Nanobody substitutions at the surface of a bacterial acylphosphatase

Target, a bacterial acylphosphatase: MTKTVRVRVTGKVQGVGFRAWTAKEAKARRLSGWVRNRRDGTVEAILSGDGPMVDAMLDLLRHGPSGRGVDDVEAQEWTGAVPDGFLVTETA

Starting nanobody (VHH): QVQLQESGGGLVQAGGSLRLSCAASGNISGINFRGWYRQAPGKEREFVAAISRRGSTNYADSVKGRFTISRDNAKNTVYLQMNSLKPEDTAVYYCASGFETYWGQGTQVTVSS

Backbone model:
């Protein structure tokens, strides 16, 4: 069953390769969506795909690429547009 | 539904202080991240400060060292303590949450020289 979520990641998550890492790991799990920096210092993403893979991706985000620096991962259901593939998009 | 209500704005002389409050009500389960934004006349809305559920904070460079965001989870309220105010801080200040789905009506802050 397809699961689609909007995600906000809080912590020391900008300027540390977080977006590139997120895109790599999402693609490995065949997820569609995007990831971007926010001007509030957070990272925002849309993750869409197989429910267990989305859940695994959420757990991965809680650790981040180094196992530290992530304070919180907030997720909610997303009903908006989802692109084909997985993109790194402009800072908003 | 979530409702956000700002308060504490007003007129203050440069160098003065104000404390803004943002109270949340309604179905607030799952409302974790809160942010303050501001919009001056003729300008785009800009980020000011934010606080996560676990208390991590972020600030715009223009307010670091002068503004402090905090939260009182028992009251479902977030505060913005604004010290050393400057005329360029003059704006309508908005509280937002729920991935910026929910916004308050705004509170005017005017800093006179």
């Amino acid at each position: 069953m397809t699961k689609t979520v909007r995600v906000r990641v809080t912590g020391k998550v900008q300027g540390v390769g977080f977006r590139a890492w997120t895109a790599k790991e999402a693609k490995a799990r065949r997820l569609s969506g995007w990831v971007r920096n926010r001007r509030d210092g957070t990272v925002e993403a849309i993750l869409s795909g197989d429910g267990p893979m989305v859940d695994a991706m959420l757990d991965l985000l809680r650790h981040g690429p180094s196992g530290r620096g992530v304070d919180d991962v907030e997720a909610q259901e997303w009903t908006g547009a989802v692109p084909d593939g997985f993109l790194v998009t402009e800072t908003a | 539904q979530v409702q956000l209500q700002e308060s504490g704005g007003g007129l203050v002389q440069a160098g003065g202080s104000l404390r803004l409050s943002c109270a949340a009500s309604g179905n607030i389960s799952g409302i974790n991240f809160r942010g303050w934004y501001r919009q001056a006349p003729g300008k785009e809305r800009e980020f000011v400060a934010a606080i996560s559920r676990r208390g991590s904070t972020n600030y715009a460079d223009s307010v670091k060292g002068r503004f402090t965001i905090s939260r009182d989870n028992a009251k479902n309220t977030v505060y913005l303590q604004m010290n050393s105010l400057k005329p360029e801080d003059t704006a309508v200040y908005y509280c937002a949450s729920g991935f910026e789905t929910y916004w308050g009506q705004g509170t005017q802050v005017t800093v006179s020289s």

The site spanned the target's strand residues R6 to T10 and D71 to Q76, with the neighboring turn around D40, and mixed exposed carboxylates with arginines. Initially, the binder's CDR1 lay against target D40 and E74, CDR2 against T10, D71 and D72, and CDR3 across R6, R8 and Q76. Numbering is sequential along each chain, not an antibody scheme. All structures and binding outcomes were computed, not measured. Each mutant was made from the current lead, initially the starting nanobody, and compared with it.

1. S56A removed a CDR2 hydroxyl that hydrogen-bonded to target D71. Predicted binding surpassed that of the starting design, making this the current lead. Alanine still touched D71, while binder N32 gained a hydrogen bond to target E74 and binder F33 lost contacts. These mixed changes did not clearly explain the gain.

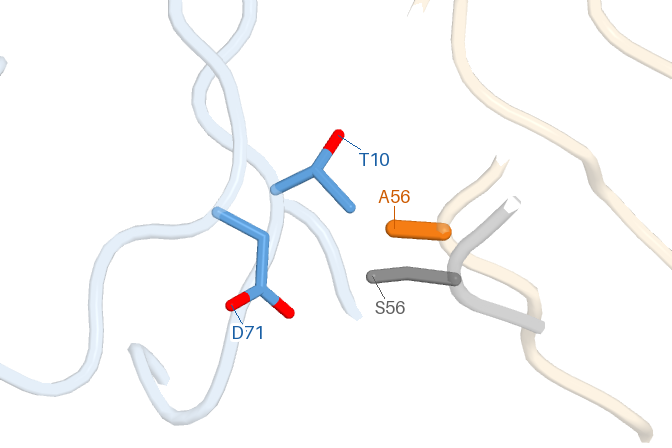
S56A beside target T10 and D71, with the old side chain gray, the new one orange and target residues blue. Here and below, any dashes link polar atoms that lie close in one sampled model; the text counts only contacts that most of the models share.

2. S52N enlarged a CDR2 serine that touched target T10 and hydrogen-bonded to D72. With it in place, the target was predicted to be engaged worse than by the current lead. Asparagine bonded to T10 but lost D72, and binder N32 lost its bond to target E74. The longer side chain probably fitted less well beside the acidic strand.

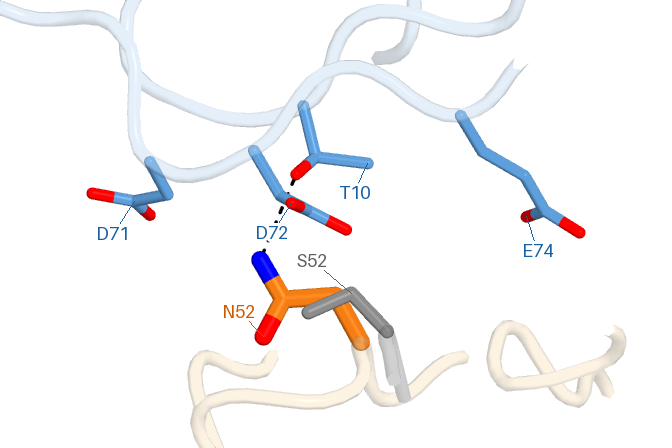
S52N with target T10, D71, D72 and E74.

3. N32K/A56R/N58F replaced residues that contacted target E74, D71 and the D40 backbone, respectively. Carrying these substitutions, the binder was impaired in predicted binding. The pose shifted, with K32 and R56 forming salt bridges to target D72 and D71, while binder R34 lost its bridge to target D40. New charge pairs evidently did not guarantee a better fit.

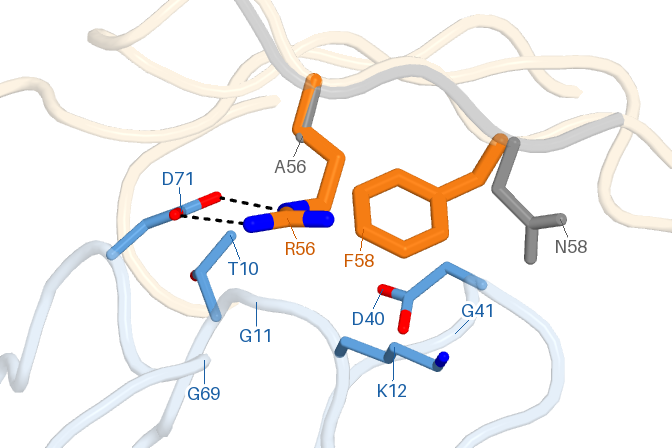
A56R and N58F near target T10, G11, K12, D40, G41 and D71, with the old binder laid onto the new pose.

4. N32K/A56R/F99M combined the same substitutions opposite target E74 and D71 with one at a CDR3 phenylalanine spanning target R6 to R8 and E74 to Q76. Predicted binding surpassed that of the current lead, and all three were carried forward. K32 lay against target D72 and E74, R56 bridged to D71 and reached G11 and K12, and methionine preserved the phenylalanine's contacts. The difference from mutant 3 could have come from introducing M99, retaining N58, or both.

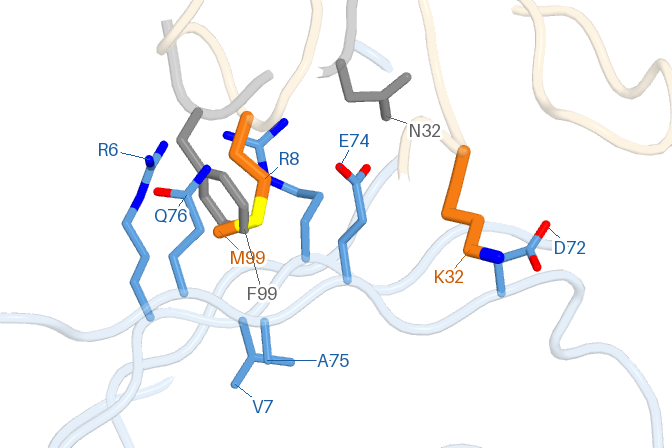
F99M and N32K with target R6, V7, R8, D72, E74, A75 and Q76.

5. F33R/N58F/G98K altered a ring resting on target T10, D40 and T42, an asparagine bonded to the D40 backbone, and a glycine grazing E74 and Q76. With these in place, modelled engagement was better, and the mutant became the current lead. R33 formed a salt bridge with target D40 and hydrogen-bonded to its backbone, despite approaching the like-charged R8. F58 covered target T10, G11 and G41, where the glycines plausibly left room for a flat ring, while K98 made little contact. No substitution could be credited individually from this comparison.

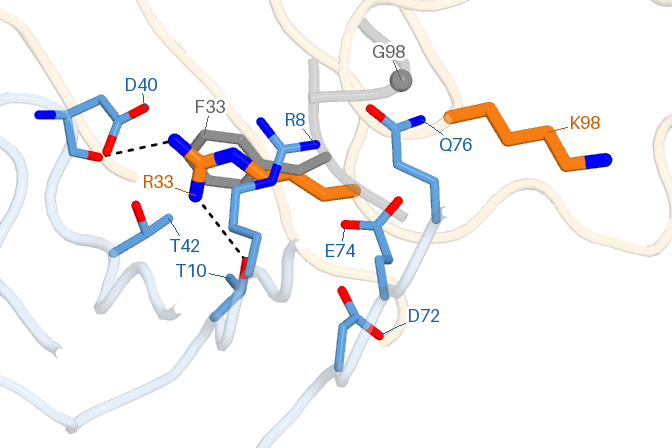
F33R and G98K with target R8, T10, D40, T42, D72, E74 and Q76.

6. F58Y added a hydroxyl to the ring covering target T10, G11 and G41. Carrying it, the binder was greatly impaired in predicted binding. Tyrosine hydrogen-bonded to the G11 backbone but lost G41, and binder R56 now lay close to the positive target K12. Accommodating the hydroxyl may have disturbed a snug fit.

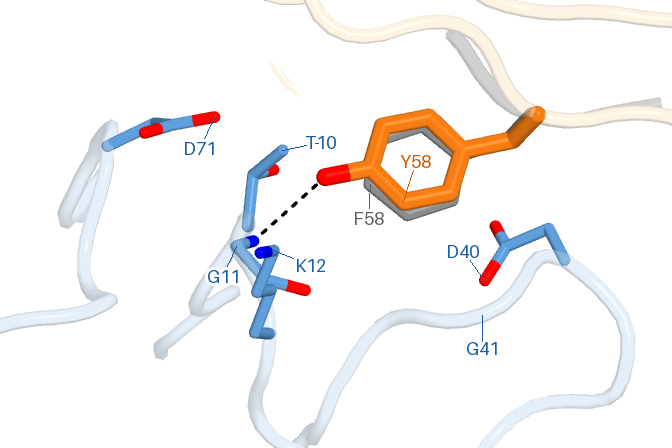
F58Y with target T10, G11, K12, D40, G41 and D71.

7. S52W/R56K/F58I replaced two CDR2 partners of target D71 and the ring over T10, G11 and G41. Predicted binding trailed that of the current lead by far. W52 contacted target T10 and T42 instead of D71, K56 made only glancing contacts, and I58 moved to D40. Lysine kept the charge but not the salt bridge, although the bulky tryptophan may have displaced it.

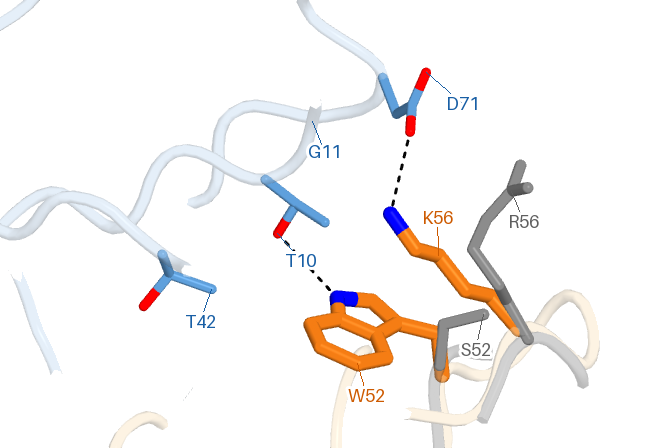
R56K and S52W with target T10, G11, T42 and D71, with the old binder laid onto the new pose.

8. R56S restored the original serine in place of an arginine that bridged to target D71 and lay along G11 and K12. With it in place, the target was predicted to be engaged far worse. Serine retained only a hydrogen bond to D71, and binder F58 lost target G41. This single substitution showed that arginine mattered in the current lead, probably through both reach and charge.

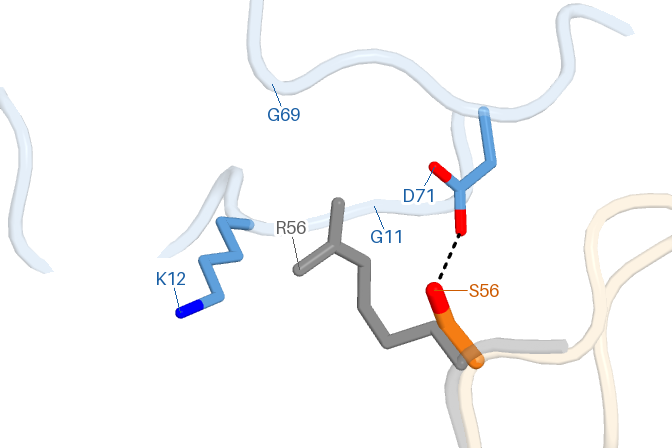
R56S with target G11, K12, G69 and D71.

9. S52F/R53M/M99F changed the serine bonded to target D71, the arginine bridging to D72, and the methionine spanning both strands. Carrying these, the binder was severely impaired in predicted binding. No reliable pose emerged. Since F99 had been accommodated earlier, the loss of polar CDR2 partners for the aspartates was the likelier cause.

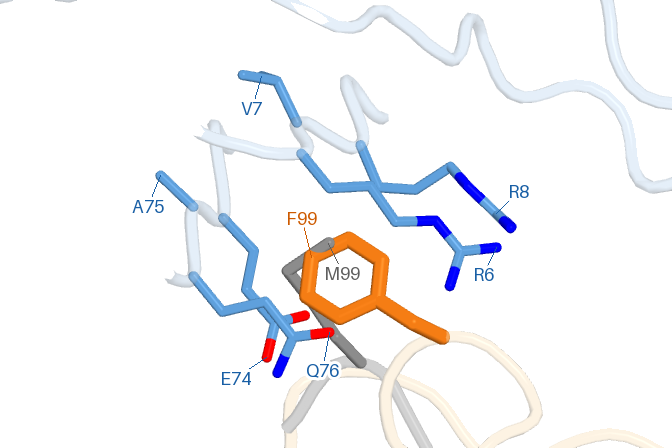
M99F with target R6, V7, R8, E74, A75 and Q76.

10. R53I/F58I/K98H replaced the arginine gripping target D71 and D72, the ring over T10, G11 and G41, and the lysine skimming E74 and Q76. Predicted binding fell far short of the current lead's. I53 scarcely reached D72, I58 again settled on target D40, and H98 remained peripheral. The lost salt bridge and ring packing were both plausible causes.

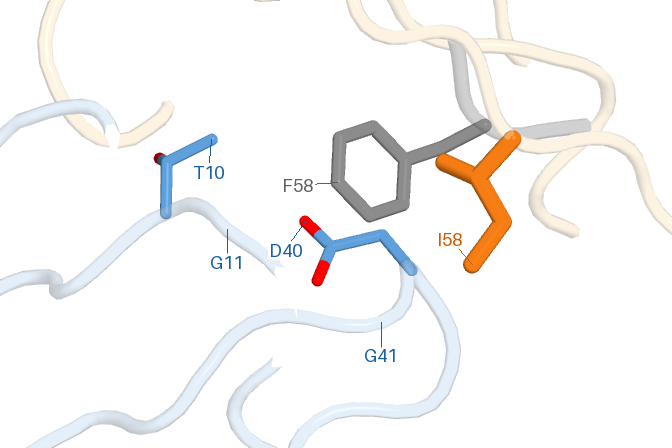
F58I with target T10, G11, D40 and G41.

11. R33K exchanged the CDR1 arginine that contacted target R8, T10, D40, T42 and D72 for another cation. With it in place, modelled engagement was far worse. Lysine kept the D40 salt bridge and T42 contact, but lost the backbone hydrogen bonds and the packing on R8 and T10 while staying near R8's charge. Arginine's broad guanidinium group apparently supplied more than charge.

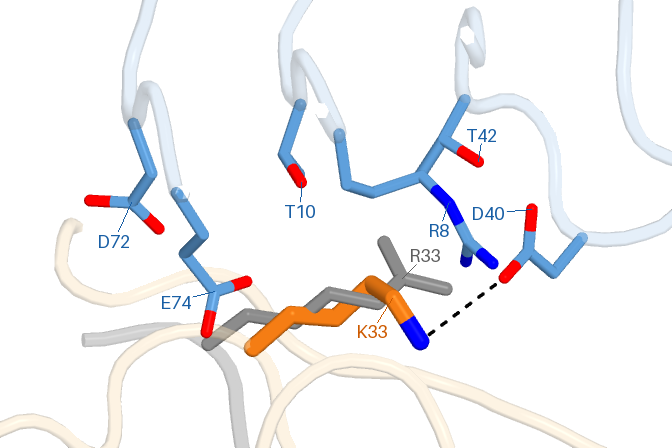
R33K with target R8, T10, D40, T42, D72 and E74.

12. R56G/M99L/T101S altered the binder's salt bridge to target D71, its methionine across the strands, and its threonine bonded to Q76. Carrying these, the binder was greatly impaired in predicted binding, and its placement was uncertain. Given mutant 8, losing R56 may have sufficed, so the two conservative substitutions could not be judged.

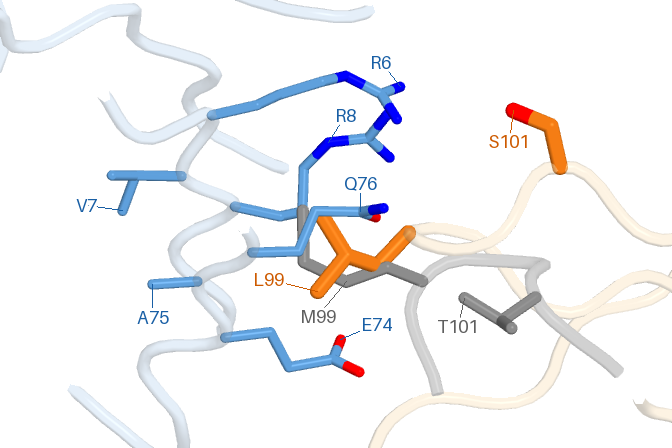
M99L and T101S with target R6, V7, R8, E74, A75 and Q76.

13. R56F/M99I/E100Q replaced the residues that bridged to target D71, spanned the strands, and bridged to R8. Predicted binding trailed far behind the current lead's. The complex could not be modelled with confidence, but neither neutral replacement could have maintained its predecessor's salt bridge.

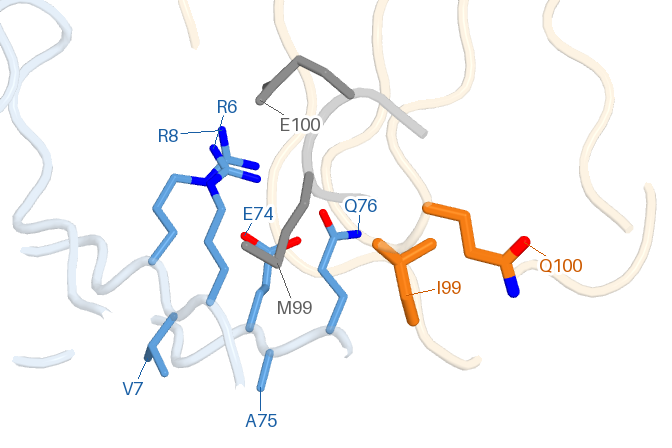
M99I and E100Q with target R6, V7, R8, E74, A75 and Q76, with the variant laid onto the earlier design's pose.

14. S52V/F58W/E100Q changed the hydroxyl bonded to target D71, the ring over T10, G11 and G41, and the carboxylate paired with R8. With these in place, the target was predicted to be engaged far worse. No dependable pose was found, leaving crowding in CDR2 and the lost charge as possible explanations.

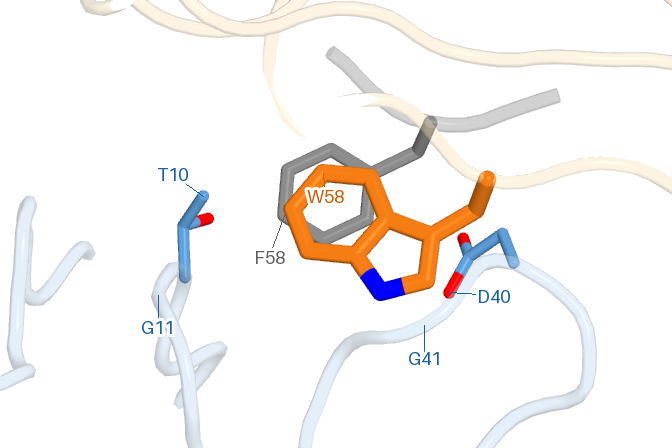
F58W with target T10, G11, D40 and G41.

15. S52G/R53L/R56L replaced three CDR2 side chains that held target D71 and D72. Carrying these, the binder was sharply impaired in predicted binding. G52 and L53 made no lasting contact, and L56 touched only target G11. A new salt bridge from binder K32 to target D72 apparently could not compensate for stripping the loop of these polar groups.

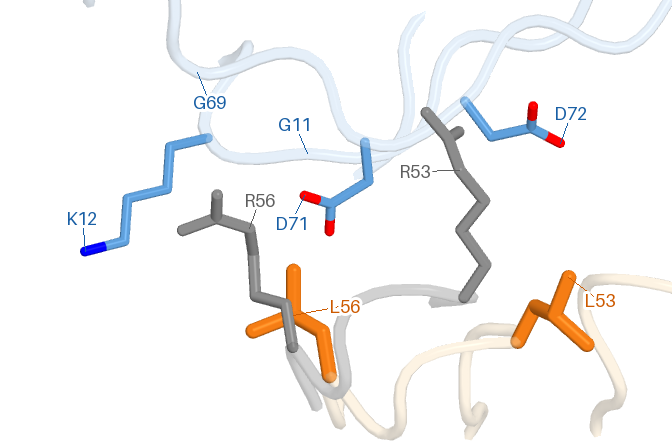
R56L and R53L with target G11, K12, G69, D71 and D72.

16. K32N/R56G/M99L reverted the lysine lying along target D72 to E74 and replaced the D71-bridging arginine and strand-spanning methionine. Predicted binding was far below the current lead's, with no trustworthy pose. The shared R56G/M99L pair had fared similarly in mutant 12, so little could be learned about position 32.

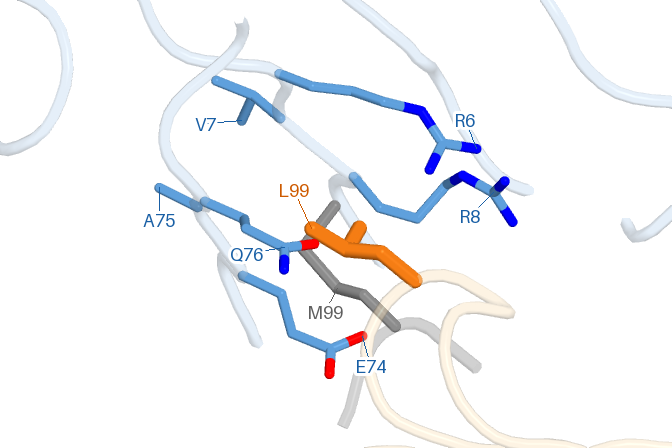
M99L with target R6, V7, R8, E74, A75 and Q76.

17. R53S/R56L/F58D replaced the arginines paired with target D72 and D71 and the ring over T10, G11 and G41. With these in place, modelled engagement was worse. S53 hydrogen-bonded to D72, L56 lay on target G11 and K12, and D58 touched D40. The retained bonding to D72 may explain why the decline was milder than in mutant 15.

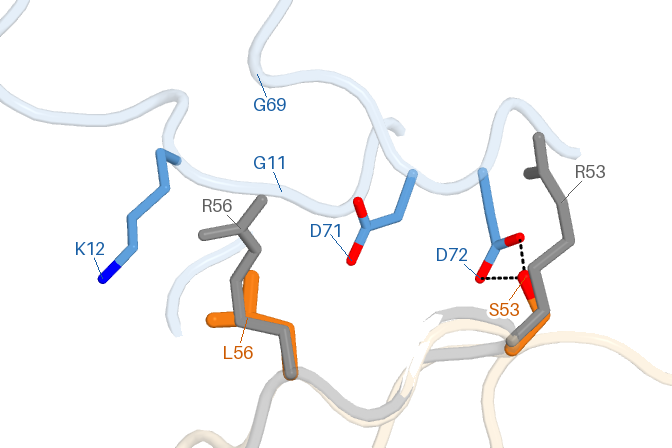
R56L and R53S with target G11, K12, G69, D71 and D72.

18. R53K/R56F/E100D altered the binder's salt-bridge partners for target D72, D71 and R8. Carrying these, the binder was greatly impaired in predicted binding, and its position remained unresolved. Two substitutions preserved charge, but the accompanying loss of R56 obscured whether they were tolerated.

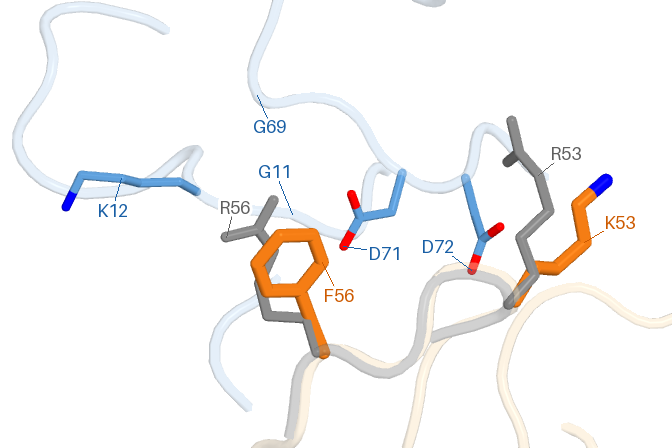
R56F and R53K with target G11, K12, G69, D71 and D72, with the variant laid onto the earlier design's pose.

The best design was mutant 5, which differed from the start by N32K/F33R/S56R/N58F/G98K/F99M. It had a confidently modelled interface and far better predicted binding than the starting nanobody.

Its sequence: QVQLQESGGGLVQAGGSLRLSCAASGNISGIKRRGWYRQAPGKEREFVAAISRRGRTFYADSVKGRFTISRDNAKNTVYLQMNSLKPEDTAVYYCASKMETYWGQGTQVTVSS

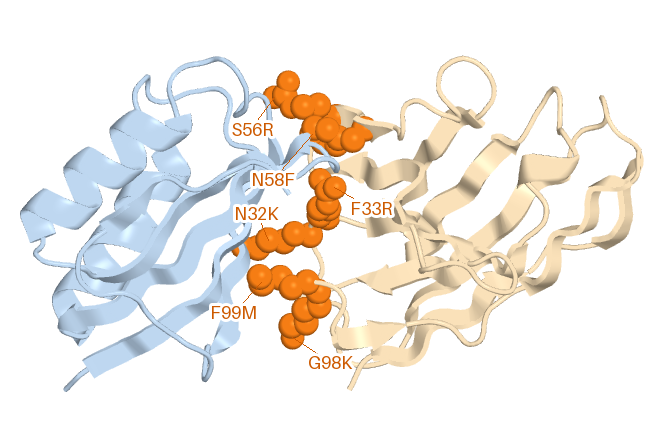
The final complex, with the target pale blue, the binder pale orange and side chains that differ from the start as orange spheres.

For this target, the predictions favored arginines that met its aspartates while also packing against nearby residues. Single substitutions gave the clearest support for binder R33 at target D40, binder R56 at target D71, and an unhydroxylated F58 over target T10, G11 and G41. A small serine was preferred at binder position 52.

Less directly, the predictions favored keeping binder R53 against target D72, K32 along target D72 to E74, M99 across the strands, E100 opposite target R8, and T101 at target Q76. Binder K98 had no clear role. The changes to avoid were lysine at 33, a short side chain in place of R56, tyrosine at 58, extra bulk at 52, and hydrophobic replacements for the CDR2 residues facing the target's aspartates.